# Shaping a minibinder against an immunity protein 63 domain

The target was an immunity protein 63 domain-containing protein from Bacteroidota, or possibly one domain of it. Its binding site was largely helical, bordered by strands and loops, and mixed charged side chains with aromatic ones.

Target sequence: MEKFLSTKEIARKILDIVHEKLGVVSIPIEFDCPKDTSKEGTYVFSENNIYHYMFIEKGKIRFDNKYTSLFDISYIILKDVISPIAKDYEFKNRNDKQDFRRIWFSKELDLWTLFGEDFYERAKQEMDEILLNHPYIDE

Starting minibinder, 81 residues: NKLLKLLDFILRYMYKMSPESLKEAIKKLKKVLKEYEEKSKKEELSDDEKEAVEKAKAYLKYIKKYYKKLKKKEKKKKKKK

Co-folded model of the target and the binder:
Amino acid sequence: MEKFLSTKEIARKILDIVHEKLGVVSIPIEFDCPKDTSKEGTYVFSENNIYHYMFIEKGKIRFDNKYTSLFDISYIILKDVISPIAKDYEFKNRNDKQDFRRIWFSKELDLWTLFGEDFYERAKQEMDEILLNHPYIDE
Amino acid sequence: NKLLKLLDFILRYMYKMSPESLKEAIKKLKKVLKEYEEKSKKEELSDDEKEAVEKAKAYLKYIKKYYKKLKKKEKKKKKKK
Repeated sequence: MEKFLSTKEIARKILDIVHEKLGVVSIPIEFDCPKDTSKEGTYVFSENNIYHYMFIEKGKIRFDNKYTSLFDISYIILKDVISPIAKDYEFKNRNDKQDFRRIWFSKELDLWTLFGEDFYERAKQEMDEILLNHPYIDE
Repeated sequence: NKLLKLLDFILRYMYKMSPESLKEAIKKLKKVLKEYEEKSKKEELSDDEKEAVEKAKAYLKYIKKYYKKLKKKEKKKKKKK
């Protein structure tokens, strides 16, 4: 039976691994349950055996995605760190003759290998599904 | 940066969004881009802001192309009904 981590335990685990693997020292996520909707941003917290990934904008909760596994919430958080890095790499290495997702997806998968086989396979599966329905289109 | 956060959101979720939701997201992105364009007429943008504008413009081309593809598929489904 998987043990649920507290909000602080998730925060420490995530911040430690992104620092170790990527040299990242901060991420744009508040690891806290918001008291009200006055402060905008992305929140991650653990409450009543549910992990929350919540976004607050303009005084409203725009979404509150709930997860019951540590793997699922960890994947969502790590993707928020990894995906922008891969997109920045694509932009700086852009080939206007090809689908921009070729460089983006390739780089993102390379980065995912740093976090383990299970995260890599989840990311690859999502990309494969996208490409099945939306194949690369080069110019 | 508000522009990059919106851009990353669209790119992350665009394949799961309805055409209506994607259209609204594109409108928001264009609005924020226009805000930065107006700001640039009054003061020089920071290097980070300049890069964000360049990224948003580049990826917006693909996002619009994908949106047109979604609308084309929607028309095909209506004809087959």

All structures and binding outcomes here were computed, and none was measured. Each mutant was built from, and compared with, the best design so far, called the working design. Mutations always refer to the binder.

## Helix 3 and the target's central helix

The first mutant combined p.Ala58Gly and p.Tyr62Phe. In binder helix 3, Ala58 had rested on target Phe91, and Tyr62 on target Phe100. Swapping in the pair left a far weaker predicted binder. Phe62 lay against target Arg101, while Gly58 made little contact. Glycine probably removed useful packing and loosened the helix.

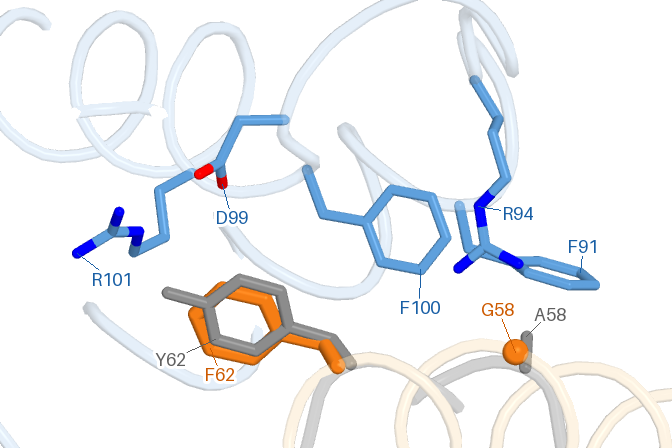
Mutations p.Ala58Gly and p.Tyr62Phe near target Phe91, Phe100 and Arg101, with old side chains gray, new ones orange and target residues blue. Dashes in these pictures mark polar contacts in a single prediction; the text counts only contacts that most of the models share.

Next came p.Glu51Gly and p.Lys55Tyr. Glu51 had sat near the like-charged target Asp88, whereas Lys55 formed a salt bridge with that aspartate and touched target Phe91. According to the structural model, binding decreased sharply. No reliable pose emerged, but losing the bridge may have outweighed any relief from repulsion.

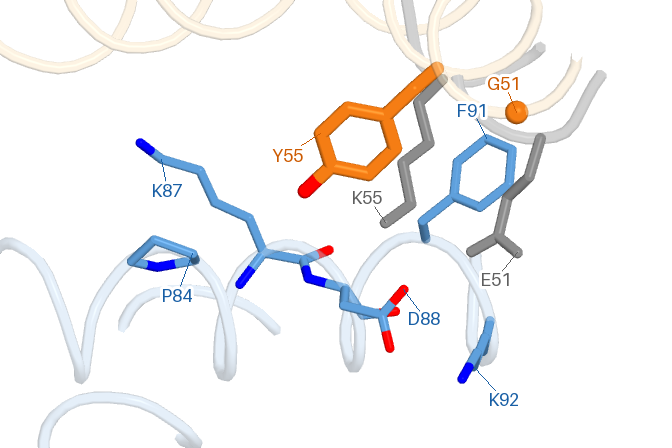
Mutations p.Glu51Gly and p.Lys55Tyr near target Asp88 and Phe91.

Another mutant carried p.Tyr15His, p.Lys55Arg and p.Lys65Arg. Tyr15, in helix 1, had hydrogen-bonded to target Arg101 and packed against target Ile130 and His134; the lysines paired with target Asp88 and Glu139, respectively. In a word, the prediction was worse. Both arginines kept the salt bridges, but His15 lost target Arg101, a plausible cause.

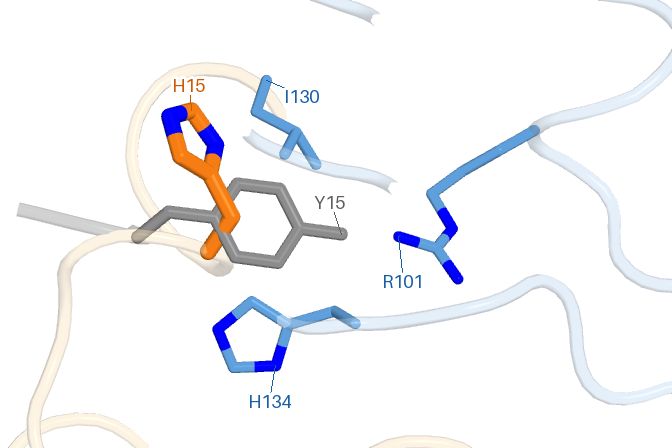
Mutation p.Tyr15His near target Arg101, Ile130 and His134.

## The flanking strands and loops

Mutations p.Phe9Leu and p.Tyr66Asn altered opposite flanks. Phe9 had grazed target Phe63, and Tyr66 had leaned on target His134. As a result of the pair, predicted affinity increased, and this became the working design. Leu9 nestled against target Phe55 and Phe63, while Asn66 scarcely reached the histidine. Leucine may have fitted the aromatic strand surface better, though neither mutation was tested alone.

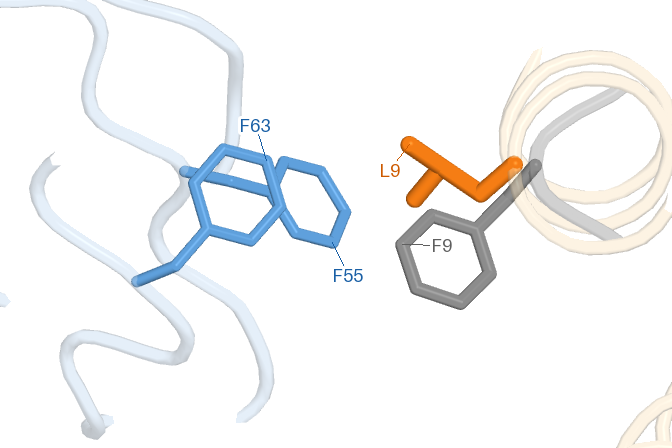
Mutation p.Phe9Leu near target Phe55 and Phe63.

In helix 1, p.Lys5Arg accompanied p.Tyr15Pro. Lys5 had contacted target Thr42, Tyr53, Phe55 and Asp80, and Tyr15 still held target Arg101. This mutant's modelled affinity was far lower than the working design's. Its placement was uncertain; perhaps nothing in this background compensated for the lost contacts.

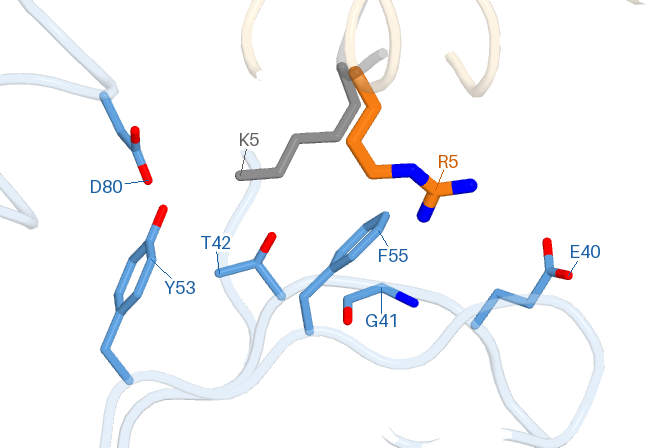
Mutation p.Lys5Arg near target Thr42, Tyr53, Phe55 and Asp80.

Then came p.Arg12Gln, p.Tyr15His and p.Tyr59Phe. Arg12 had bridged to target Asp80, Tyr15 had bonded to target Arg101, and Tyr59 to target Glu90 and the Lys87 backbone. Swapping these in left a much weaker predicted binder, with no dependable pose. Removing several polar anchors together was the likely problem.

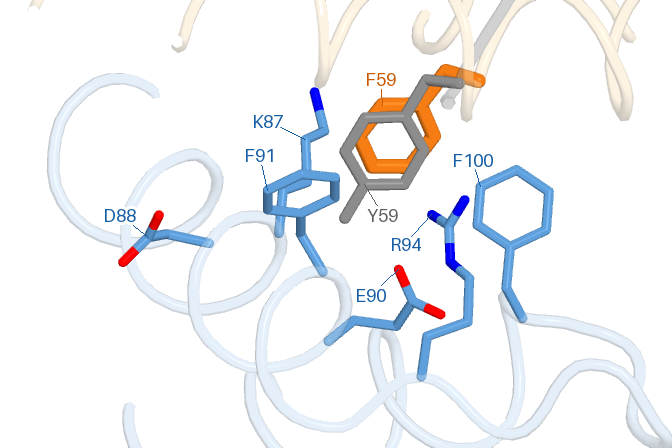
Mutation p.Tyr59Phe near target Lys87, Glu90 and Phe100.

Mutations p.Lys16Tyr and p.Tyr62Phe replaced a lysine without a steady partner and the tyrosine on target Phe100. The structural model indicated decreased binding. Tyr16 hydrogen-bonded to target Glu126 and Phe62 added target Arg101, but binder Leu11 lost target Phe100, which may have offset those gains.

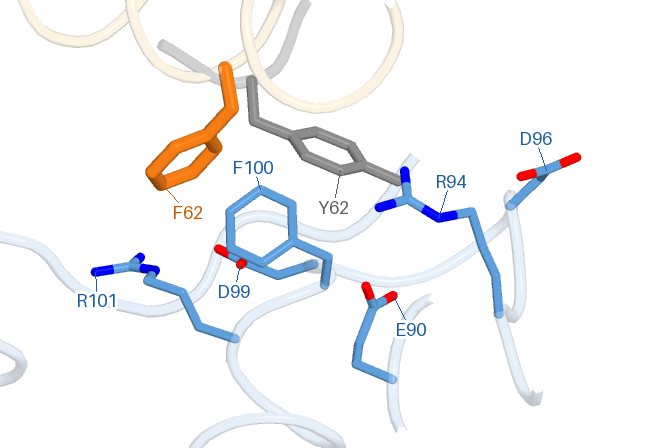
Mutation p.Tyr62Phe near target Phe100 and Arg101.

## Around target Asp88 and Phe91

The next mutant paired p.Lys55Gln with p.Tyr62Phe, replacing the lysine bridged to target Asp88 and the tyrosine on target Phe100. The predicted verdict, in a word, was better, and both mutations were carried forward. Gln55 hydrogen-bonded to target Lys87 and Asp88, Phe62 touched target Phe100 and Arg101, and binder Leu11 gained target Trp104. An amide both donates and accepts hydrogen bonds, which probably suited those adjacent opposite charges.

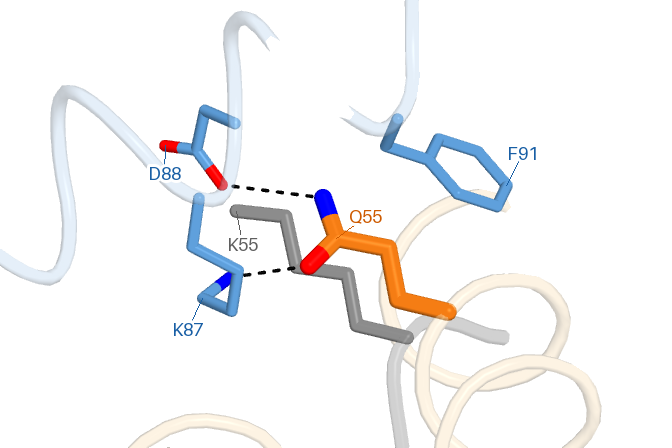
Mutation p.Lys55Gln near target Lys87, Asp88 and Phe91.

Mutations p.Glu54Phe and p.Gln55Met followed. Glu54 had only brushed target Phe91, while Gln55 held target Lys87 and Asp88. As a result of these changes, computed affinity fell steeply. No convincing pose remained, possibly because methionine could not replace the amide's hydrogen bonds.

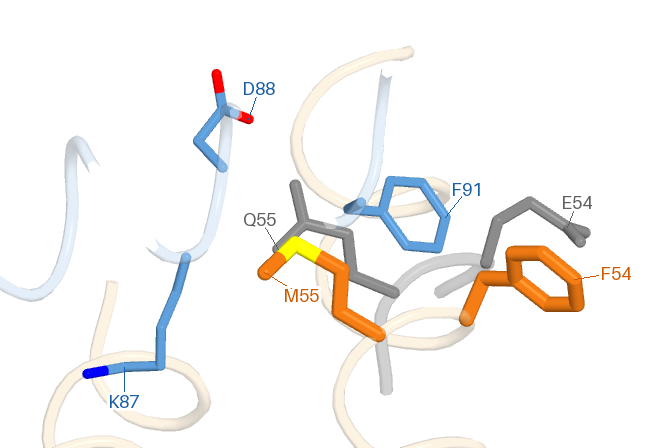
Mutations p.Glu54Phe and p.Gln55Met near target Lys87, Asp88 and Phe91.

## Around target Ile130 and His134

One mutant joined p.Asp8Asn to p.Tyr15Pro. Asp8 had formed a salt bridge with target Lys87, and Tyr15 had spanned target Arg101, Ile130 and His134. Against the working design, its predicted affinity was far lower. Asn8 lost the bridge and Pro15 touched only target Ile130, so the combined losses probably mattered.

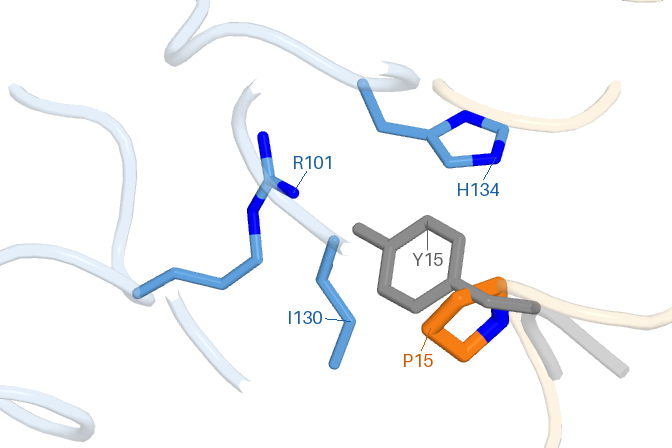
Mutation p.Tyr15Pro near target Arg101, Ile130 and His134.

Another combined p.Lys5Arg, p.Tyr15Pro and p.Asn66Phe. Lys5 by then lacked a steady partner, Tyr15 spanned the same patch, and Asn66 hardly reached target His134. Swapping in all three gave a stronger predicted binder, which became the working design. Arg5 stayed unengaged, while Pro15 packed against target Ile130 and made a backbone hydrogen bond to target His134. Phe66 also met that histidine, binder Leu11 regained target Phe100, and binder Phe62 added target Asp99 and Ile137. This surrounding packing may explain why proline was accommodated here, unlike before.

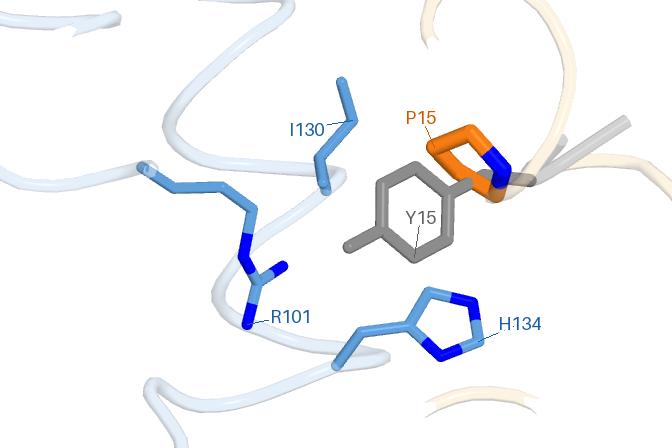
Mutation p.Tyr15Pro beside target Arg101, Ile130 and His134.

Next were p.Pro15Tyr, p.Gln55Lys and p.Phe66His. Pro15 and Phe66 had shared target His134, and Gln55 had bonded to target Lys87 and Asp88. According to the model, binding decreased greatly. Tyr15 and Lys55 recovered their earlier contacts, but His66 only skimmed the target histidine, binder Leu11 lost target Phe100, and binder Tyr59 lost target Phe91. The restored contacts apparently could not repay that packing.

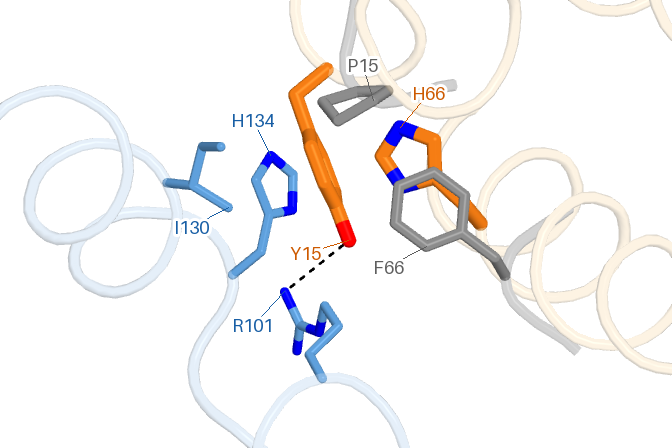
Mutations p.Pro15Tyr and p.Phe66His near target Arg101, Ile130 and His134.

## The aromatic centre and the rim

Mutations p.Gln55Asn and p.Tyr59Phe shortened the amide bonded to target Lys87 and Asp88 and removed the hydroxyl from the tyrosine bonded to target Glu90. Summed up briefly, the prediction was far worse. The binder could not be placed reliably. Both mutations were conservative, but hydrogen bonds need precise reach and partners, which were probably lost.

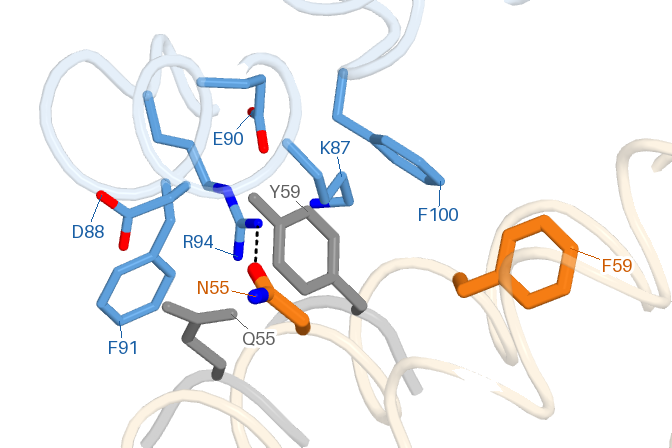
Mutations p.Gln55Asn and p.Tyr59Phe near target Lys87, Asp88, Glu90 and Phe91.

Then came p.Ala58Leu and p.Phe62Leu. Ala58 had touched target Phe91, and Phe62 had covered target Asp99, Phe100, Arg101 and Ile137. With these mutations, predicted affinity roughly held, and the working design was retained. Leu58 added target Arg94, whereas Leu62 kept only target Phe100, so gains and losses may have cancelled.

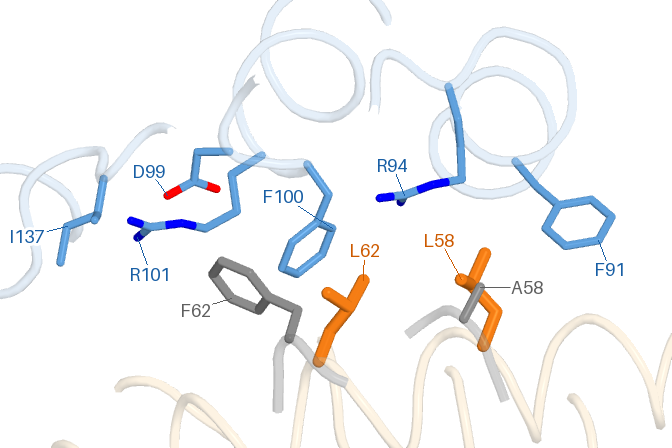
Mutations p.Ala58Leu and p.Phe62Leu near target Phe91, Arg94 and Phe100.

In helix 2, p.Ser21Gln and p.Lys28Glu replaced a serine with no lasting contact and a lysine that grazed target Glu57. This mutant's modelled affinity was similar to the working design's, and it was not adopted. Gln21 remained unengaged, and Glu28 formed a salt bridge with target Lys58, perhaps too exposed to water to add much.

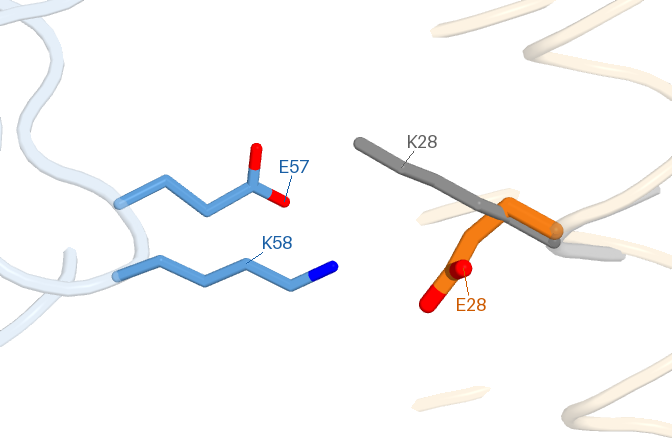
Mutation p.Lys28Glu near target Glu57 and Lys58.

Mutations p.Pro15Arg, p.Glu54Gln and p.Lys73Val came together. Pro15 had met target Ile130 and His134, Glu54 had lain against target Phe91, and Lys73 had bonded to the target's Asn133 backbone. Swapping them in left a far weaker predicted binder without a trustworthy pose. An arginine near target Arg101 might have been repelled, though no contacts established the cause.

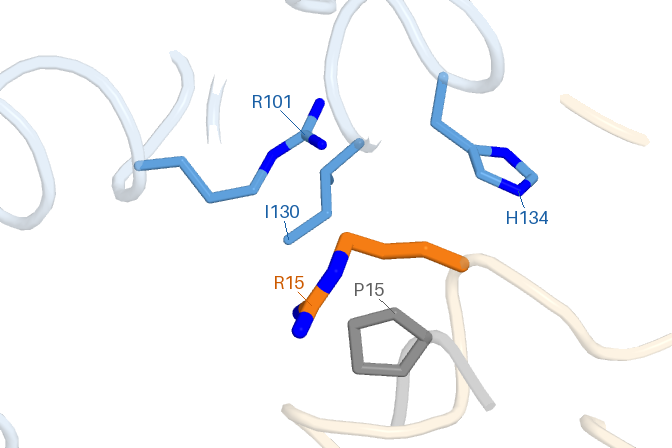
Mutation p.Pro15Arg near target Arg101, Ile130 and His134.

A helix 1 mutant carried p.Arg12Phe, p.Tyr13Glu and p.Pro15Lys. Arg12 had engaged target Tyr53, Lys79 and Asp80, Tyr13 had brushed target Tyr53 and Phe63, and Pro15 had rested on target Ile130. According to the structural model, binding dropped sharply. No clear pose emerged; phenylalanine's inability to form the salt bridge was one likely contributor.

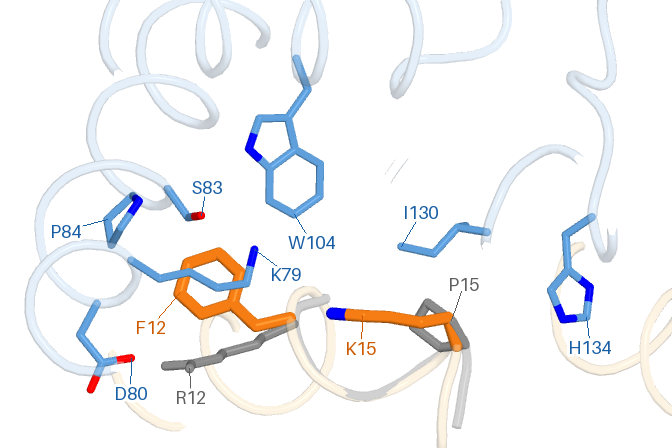
Mutations p.Arg12Phe and p.Pro15Lys near target Lys79, Asp80, Ile130 and His134.

## What the target wanted from a binder

The best design was the mutant that introduced p.Lys5Arg, p.Tyr15Pro and p.Asn66Phe, having inherited p.Phe9Leu, p.Lys55Gln and p.Tyr62Phe. It was predicted to bind far better than the start, with a confidently modelled interface.

Final sequence: NKLLRLLDLILRYMPKMSPESLKEAIKKLKKVLKEYEEKSKKEELSDDEKEAVEQAKAYLKFIKKFYKKLKKKEKKKKKKK

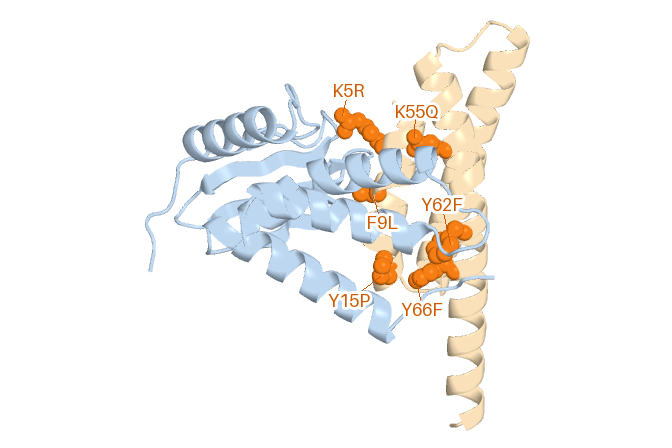
The final complex, with the target pale blue, the binder pale orange and side chains that differ from the start as orange spheres.

The predictions favored an interface carried by binder helices 1 and 3. On helix 1, that meant complementary charges, Asp8 for target Lys87 and Arg12 for target Asp80, and hydrophobic side chains, Leu9 for target Phe55 and Leu11 for target Phe100 and Trp104. On helix 3, they favored Gln55's amide between target Lys87 and Asp88, Tyr59's hydroxyl toward target Glu90, and nonpolar rings at 62 and 66 against the target's loops. Leucines at 58 and 62 were tolerated together. Binder Pro15 was favored only in a background that included Phe66.

The predictions disfavored mutants with glycine in helix 3, a positive charge at binder position 15, tyrosine, methionine or asparagine at 55, or lost polar anchors at 8, 12 or 59. Because every mutant carried several mutations, these preferences remained inferences from combinations.